Substitutions in a minibinder against a cysteine methyltransferase

The target was a cysteine methyltransferase from the FCB group.

Target sequence: MNRTHHPSELFEEVLLAIESIPEGCVATYGQIAGIVGTGPRQVAQALRSCPDGRSVPWFRVINSAGKVSEHLSKDRQRELLEQEGIGLENDRVDLEVYGWSEDGE

Starting binder: PSPEEQREYLEELKLLRKAAEKAIKSGDEDEIDEVLEWFIALVFDVAQRKNKEIKAKALKLLDEYFKKIEELNQ

Predicted structure:
Amino acid sequence: MNRTHHPSELFEEVLLAIESIPEGCVATYGQIAGIVGTGPRQVAQALRSCPDGRSVPWFRVINSAGKVSEHLSKDRQRELLEQEGIGLENDRVDLEVYGWSEDGE
Amino acid sequence: PSPEEQREYLEELKLLRKAAEKAIKSGDEDEIDEVLEWFIALVFDVAQRKNKEIKAKALKLLDEYFKKIEELNQ
């Protein structure tokens, strides 16, 4: 029996995947979308379903280049990553060192 | 949220709008996706902080952005 994702169900799966990222690790938007079985643009399309006030480690999700930009939301992201001991060089996180892998390497 | 924090988010929305306009003009898929990722980060941030005004503005701007992306694909 196949079930089509409702937008709110899709976004809930995204939140659960983000909550699974261990402290001290990061994941890319593509990794999160892949776990959920969707694409990054579909995640953006479902942002209307984002709940208010839920504490999710959203700051552990970065782009595939590992880059964090200088904007209010991204400055906060940088601070939170640094508090977990994740080093940044030129506003980039080293995905080889800090990238999340379910294989446990 | 404090009035100062709200002004800073409004400024971020202006910068995001400019980045979105630049990405659309260039047609560069990587730039388009970088702007989408910025929307995602901003909405997560303000939703967690219960800043409904900025969240609504960001989502409205995002809807406008998706319409422009669809126009590029025609």

The structures and binding effects reported here, however plausible, were computed and not measured.

The first variant carried I40Y and Q48L in binder helix 2, with the starting design as the reference. Ile40 had rested against target Tyr29, Ala44 and Leu47, and Gln48 against target Ser55. In a word, predicted binding was worse. Tyr40 kept those neighbors and added target Val43, while Leu48 only grazed target Gly53 and Arg54. The bulky ring or the lost Ser55 contact may have been responsible.

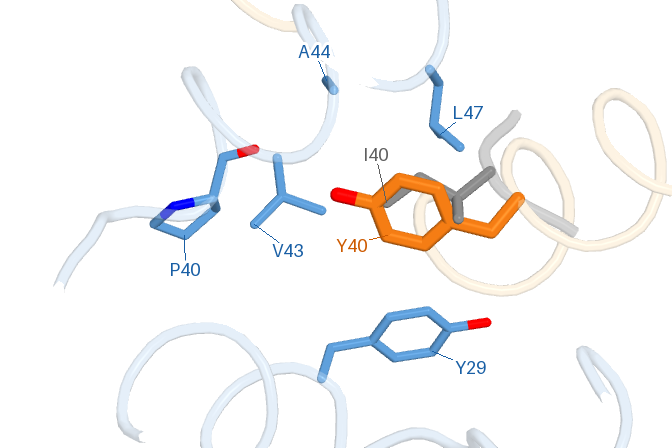
I40Y beside target Tyr29, Ala44 and Leu47, with the old side chain gray, the new one orange and target residues blue. Only one of the repeated predictions is pictured each time, with dashes for its possible hydrogen bonds; the text goes by what most predictions agree on, which may be fewer bonds.

Next came E12A and I40V. Glu12, in helix 1, had touched target His71 and Leu72 and hydrogen-bonded to Ser73, while Ile40 lay on the Tyr29, Ala44 and Leu47 patch. Predicted binding held, and the reference stayed. Ala12 kept only Leu72, but binder Leu15 reached target His71, perhaps compensating. Val40 retained the whole patch, suggesting that a smaller branched side chain sufficed.

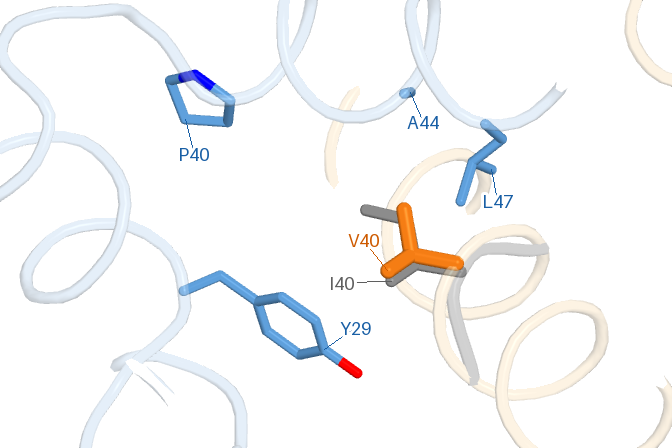
I40V with target Tyr29, Ala44 and Leu47.

A41G and D63Y replaced an alanine touching target Lys74 and a helix 3 aspartate paired with target Arg48. The variant gave predicted parity and was not kept. Gly41 only brushed target Tyr29, and Tyr63 had no lasting contact, so the Arg48 salt bridge appeared dispensable here.

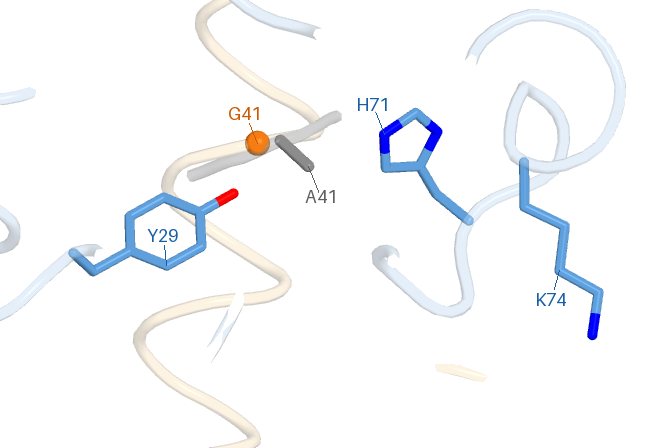
A41G with target Tyr29, His71 and Lys74.

D33E and L59K were assessed together. Asp33, in helix 2, had formed a salt bridge with target Arg41, and Leu59, in helix 3, had lain against target Leu47 and Arg48. Modelled binding was stronger, and this variant became the reference. Glu33 reached target Asn63, Lys59 hardly met Arg48, and binder Glu37 gained a salt bridge to target Lys74. The longer acid may have helped seat helix 2, though neither substitution was tested alone.

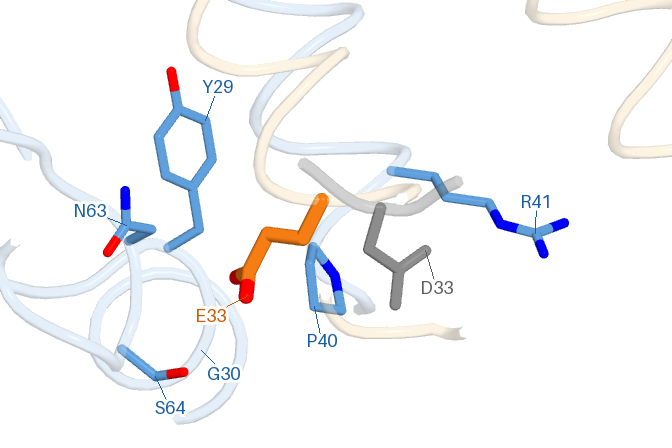
D33E with target Tyr29, Arg41, Asn63 and Ser64.

L16V and K25E changed helix 1 residues with no steady target contact. Predicted binding was essentially unaffected, and the reference stood. Both positions remained off the interface, which probably explained the tolerance, although binder Phe66 picked up target Arg41.

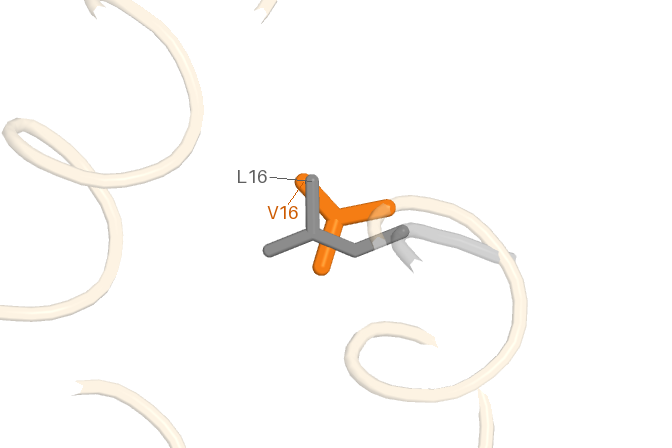
L16V, with no target residue close enough to be drawn.

E37L was paired with K59R. Glu37 had contacted target Tyr29 and Ile62, hydrogen-bonded to Asn63 and paired with Lys74; Lys59 had grazed target Arg48. The prediction came out worse, and both were dropped. Leu37 still touched Tyr29 and Asn63 but could make neither polar bond, a likely cost. Arg59 hydrogen-bonded to the Arg48 backbone but brought like charges together.

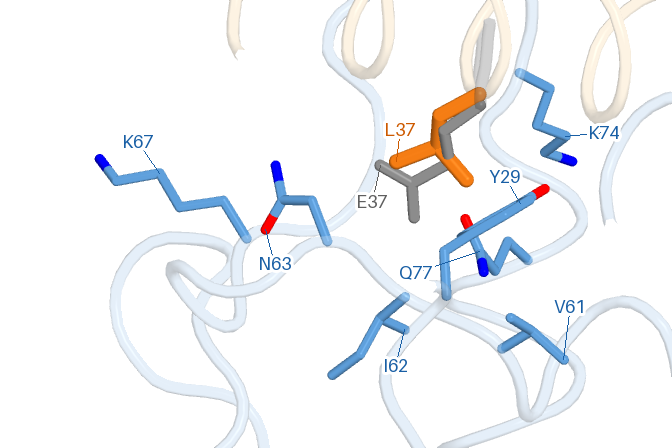
E37L with target Tyr29, Ile62, Asn63 and Lys74.

Y9N and E12Q altered helix 1, where Tyr9 had leaned on target Leu72 and Glu12 had hydrogen-bonded to target Ser73. Predicted binding worsened sharply, and the reference remained. The binder could not be placed reliably. Since alanine had been tolerated at position 12 earlier, losing the ring at position 9 was a plausible but unproven cause.

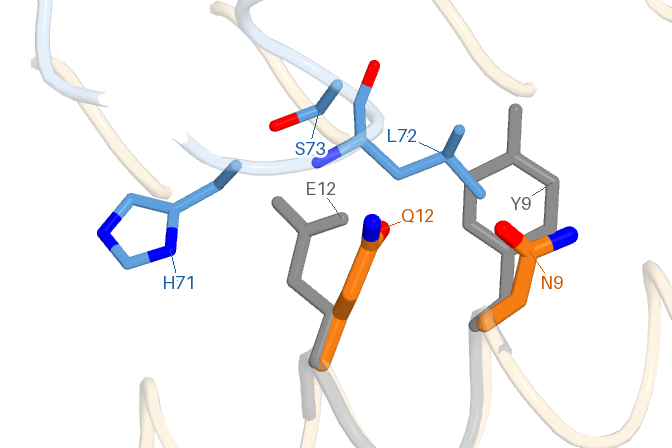
E12Q and Y9N laid onto the earlier design's pose, with target His71, Leu72 and Ser73.

The next variant combined Y9W, W38N and L42V. Tyr9 had touched target Leu72, while in helix 2 Trp38 had covered target His71 and Lys74 and Leu42 had met Ser73. The result was a predicted affinity loss, and the variant was set aside. Trp9 kept Leu72, but Asn38 traded its packing for a hydrogen bond to target Ser69, and Val42 scarcely reached Ser73. Binder Glu12, Glu33 and Glu37 also lost contacts, suggesting that the smaller side chains loosened the surrounding interface.

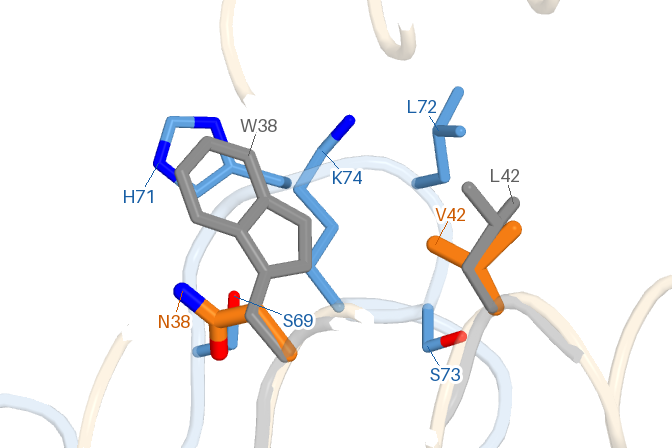
W38N and L42V with target Ser69, His71, Ser73 and Lys74.

E33H, L36R and F44I all fell in helix 2. Glu33 had touched target Asn63, Leu36 target Ala44, and Phe44 a hydrophobic group of target Leu47, Cys50, Val56 and Trp58. Computed binding was far weaker than that of the reference, which stayed. No dependable pose emerged. Isoleucine may have underfilled the phenylalanine's site, and Arg36 may have been repelled by nearby target Arg41.

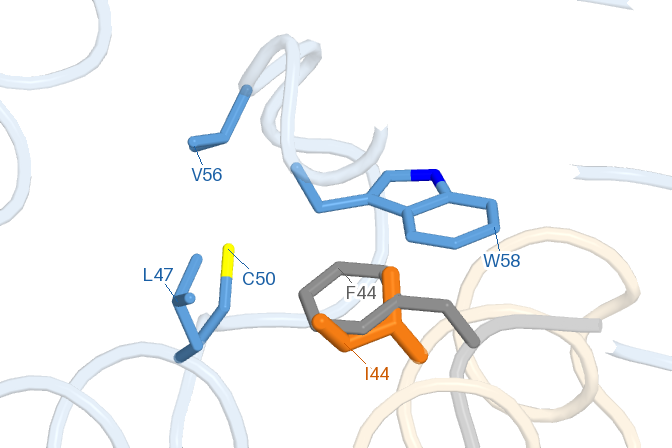
F44I with target Leu47, Cys50, Val56 and Trp58.

D63P and I69N were examined in helix 3, where Asp63 had paired with target Arg48 and Ile69 had lain along target Arg41. Predicted binding was greatly diminished, and neither was kept. The complex was too uncertain to read. Tyrosine had been tolerated at position 63, so a helix disrupted by proline, or lost packing at position 69, seemed likelier causes than the missing salt bridge.

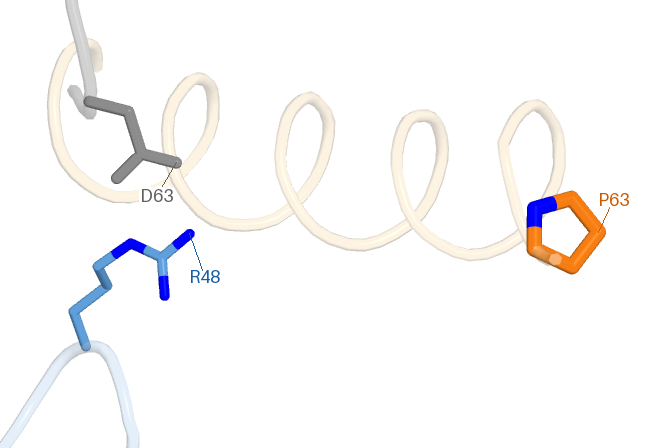
D63P laid onto the earlier design's pose, with target Arg48.

A41S and D45V followed in helix 2. Ala41 had sat loosely near target Trp58, Ser73, Lys74 and Gln77, and Asp45 had touched Ser73. The predicted verdict was better, and this became the reference. Ser41 settled against Trp58 and Ser73 and hydrogen-bonded to Gln77, while Val45 met Trp58, Ser73 and Arg76. A small hydroxyl and a nonpolar neighbor for the tryptophan probably suited this surface, though their shares could not be separated.

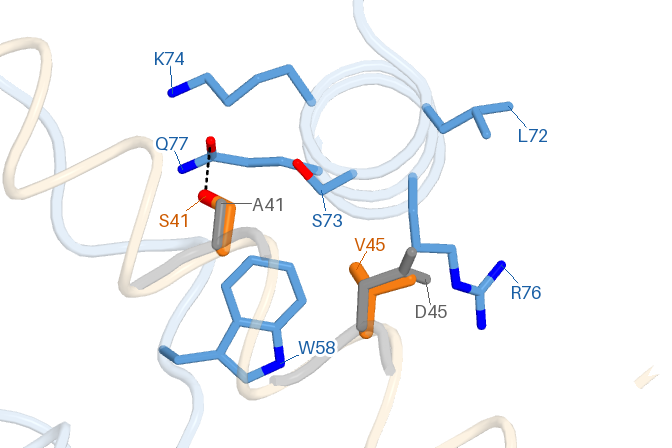
A41S and D45V with target Trp58, Ser73, Arg76 and Gln77.

Y9L, L36I and I69Y replaced residues resting on target Leu72, Ala44 and Arg41, respectively. Modelled binding worsened, so the reference was retained. Leu9 and Tyr69 lost steady contact, and Ile36 only skimmed Ala44. Binder Phe44 also lost target Val56, and Val45 lost target Trp58. A new salt bridge from binder Glu34 to target Lys67 apparently could not offset the poorer packing.

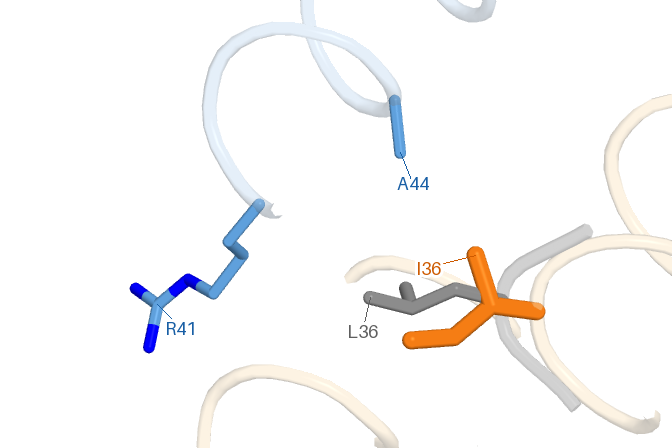
L36I with target Arg41 and Ala44.

K59R, F66Y and I69T changed helix 3. Lys59 had lain against target Arg48, Phe66 against target Ala44 and Gln45, and Ile69 against target Arg41. The variant showed a large predicted affinity loss and was discarded. Arg59 again bonded to the Arg48 backbone near a like charge, Tyr66 shifted to Arg41 and hydrogen-bonded to target Gln42, and Thr69 still touched Arg41. The ring's departure from Ala44 and Gln45 may have hurt, but the contacts did not explain so large a drop.

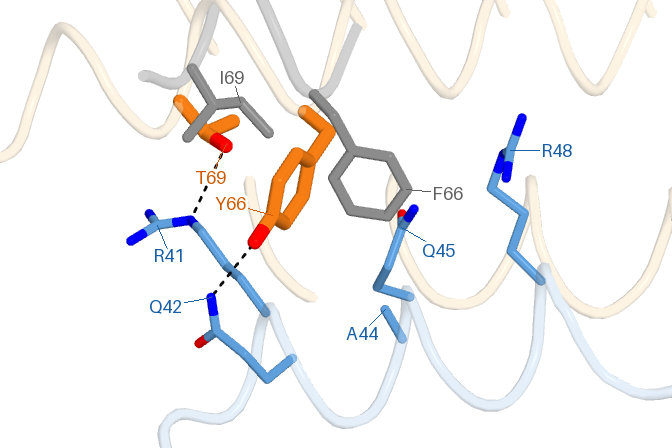
F66Y and I69T with target Arg41, Gln42, Ala44 and Gln45.

E12R, L36A and F66Y were assessed next. Glu12 had hydrogen-bonded to target Ser73, Leu36 had touched target Ala44, and Phe66 both Ala44 and Gln45. Predicted binding was much weaker, leaving the reference in place. There was no trustworthy pose. Reversing a charge near target Lys74 and Arg76, or disturbing the packing over Ala44, could each have contributed.

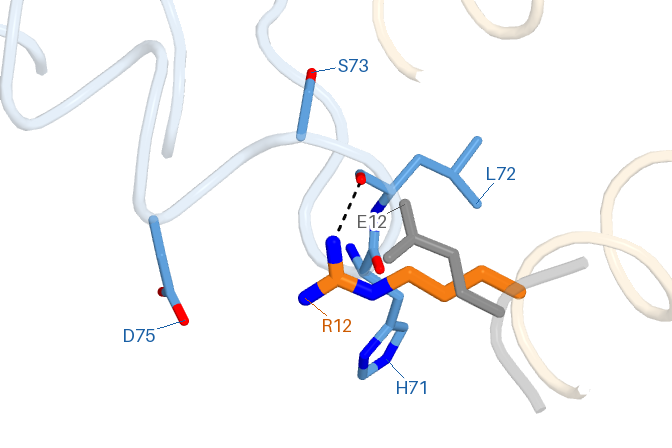
E12R with target His71, Leu72 and Ser73.

E33D was examined with N73E. Glu33 had touched target Asn63 and hydrogen-bonded to Ser64, and binder Asn73, in helix 3, had grazed target Arg41. Computed binding was about unchanged, and the reference stayed. Both new acids formed salt bridges with Arg41, which may have merely balanced the lost Asn63 and Ser64 contacts.

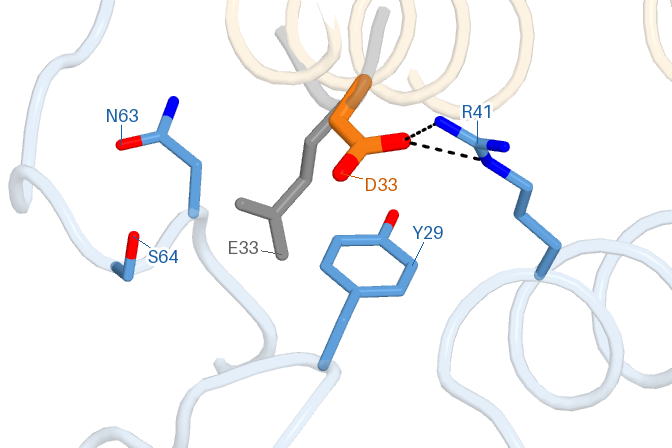
E33D with target Tyr29, Arg41, Asn63 and Ser64.

E8R, E37R and V45R introduced arginines. Glu8 had brushed target Leu72, Glu37 had bonded to target Asn63 and Lys74, and Val45 had met target Trp58, Ser73 and Arg76. The prediction was far worse, and none was carried forward. The binder's position became uncertain. Positive charges facing Lys74 and Arg76 were a likely reason.

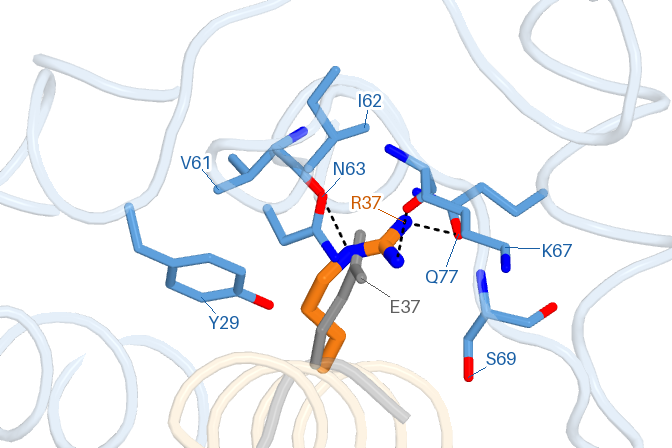
E37R with target Tyr29, Ile62, Asn63 and Lys67.

V35A, Q48E and N73D came next. Binder Val35 had no steady target contact, Gln48 had grazed target Arg76, and Asn73 target Arg41. Predicted binding improved, and the variant became the reference. Ala35 stayed off the interface, while Glu48 formed a salt bridge with Arg76 and Asp73 with Arg41. Replacing amides with similarly sized acids probably added attraction without disturbing the fit, although no substitution was isolated.

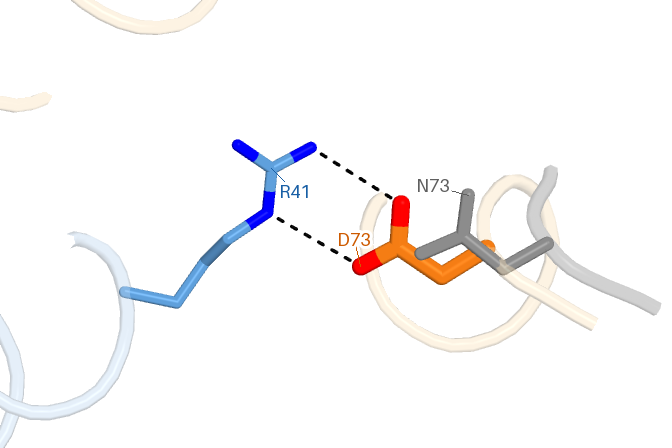
N73D with target Arg41.

Another variant carried E12R, E48D and I69D. Glu12 had hydrogen-bonded to target Leu72 and Ser73, Glu48 had paired with target Arg76, and Ile69 had rested on target Arg41. This gave a large predicted affinity loss, and the reference stood. No pose was reliable enough to interpret. Charge reversal at position 12, shorter reach at 48 and lost nonpolar packing at 69 were all possible causes.

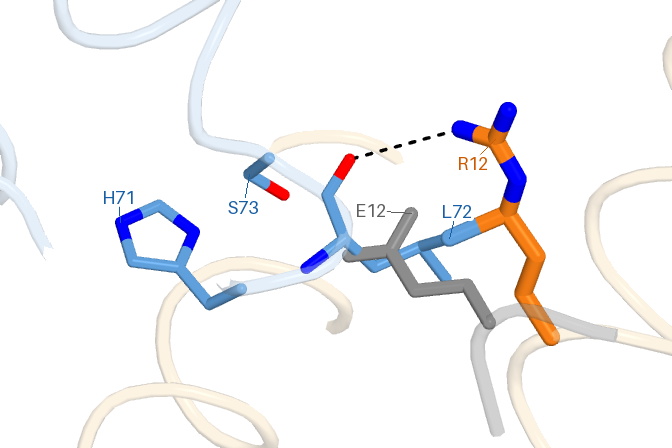
E12R with target His71, Leu72 and Ser73.

The best design overall carried D33E, V35A, A41S, D45V, Q48E, L59K and N73D. It was predicted to bind far better than the start, with a confidently modelled interface.

Final binder: PSPEEQREYLEELKLLRKAAEKAIKSGDEDEIEEALEWFISLVFVVAERKNKEIKAKAKKLLDEYFKKIEELDQ

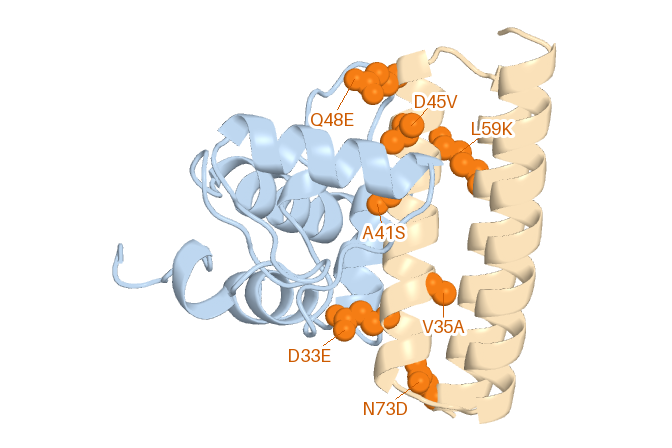
The final complex, with the target pale blue, the binder pale orange and side chains that differ from the start as orange spheres.

The predictions favored a nonpolar center on binder helix 2. Phe44 lay against target Leu47, Cys50, Val56 and Trp58, supported by Val45 on Trp58, Leu36 on Ala44 and a branched aliphatic residue at position 40. A small polar Ser41 reached target Gln77. Around this center, the favored designs kept Tyr9 on target Leu72, Trp38 on His71 and Lys74, Phe66 on Ala44 and Gln45, and Ile69 on Arg41.

They also favored acids facing the target's basic residues: binder Glu37 for Lys74, Glu48 for Arg76 and Asp73 for Arg41. Binder Glu33 and Glu12 supplied hydrogen bonds to target Ser64 and Ser73, though position 12 had tolerated alanine in an early variant. The predictions disfavored variants with arginine at binder positions 12, 36, 37, 45 or 59, proline within helix 3, tyrosine at 40 or 66, or replacements for Tyr9, Leu36, Trp38, Phe44 or Ile69. Because substitutions always came in groups, these preferences were inferences about individual positions.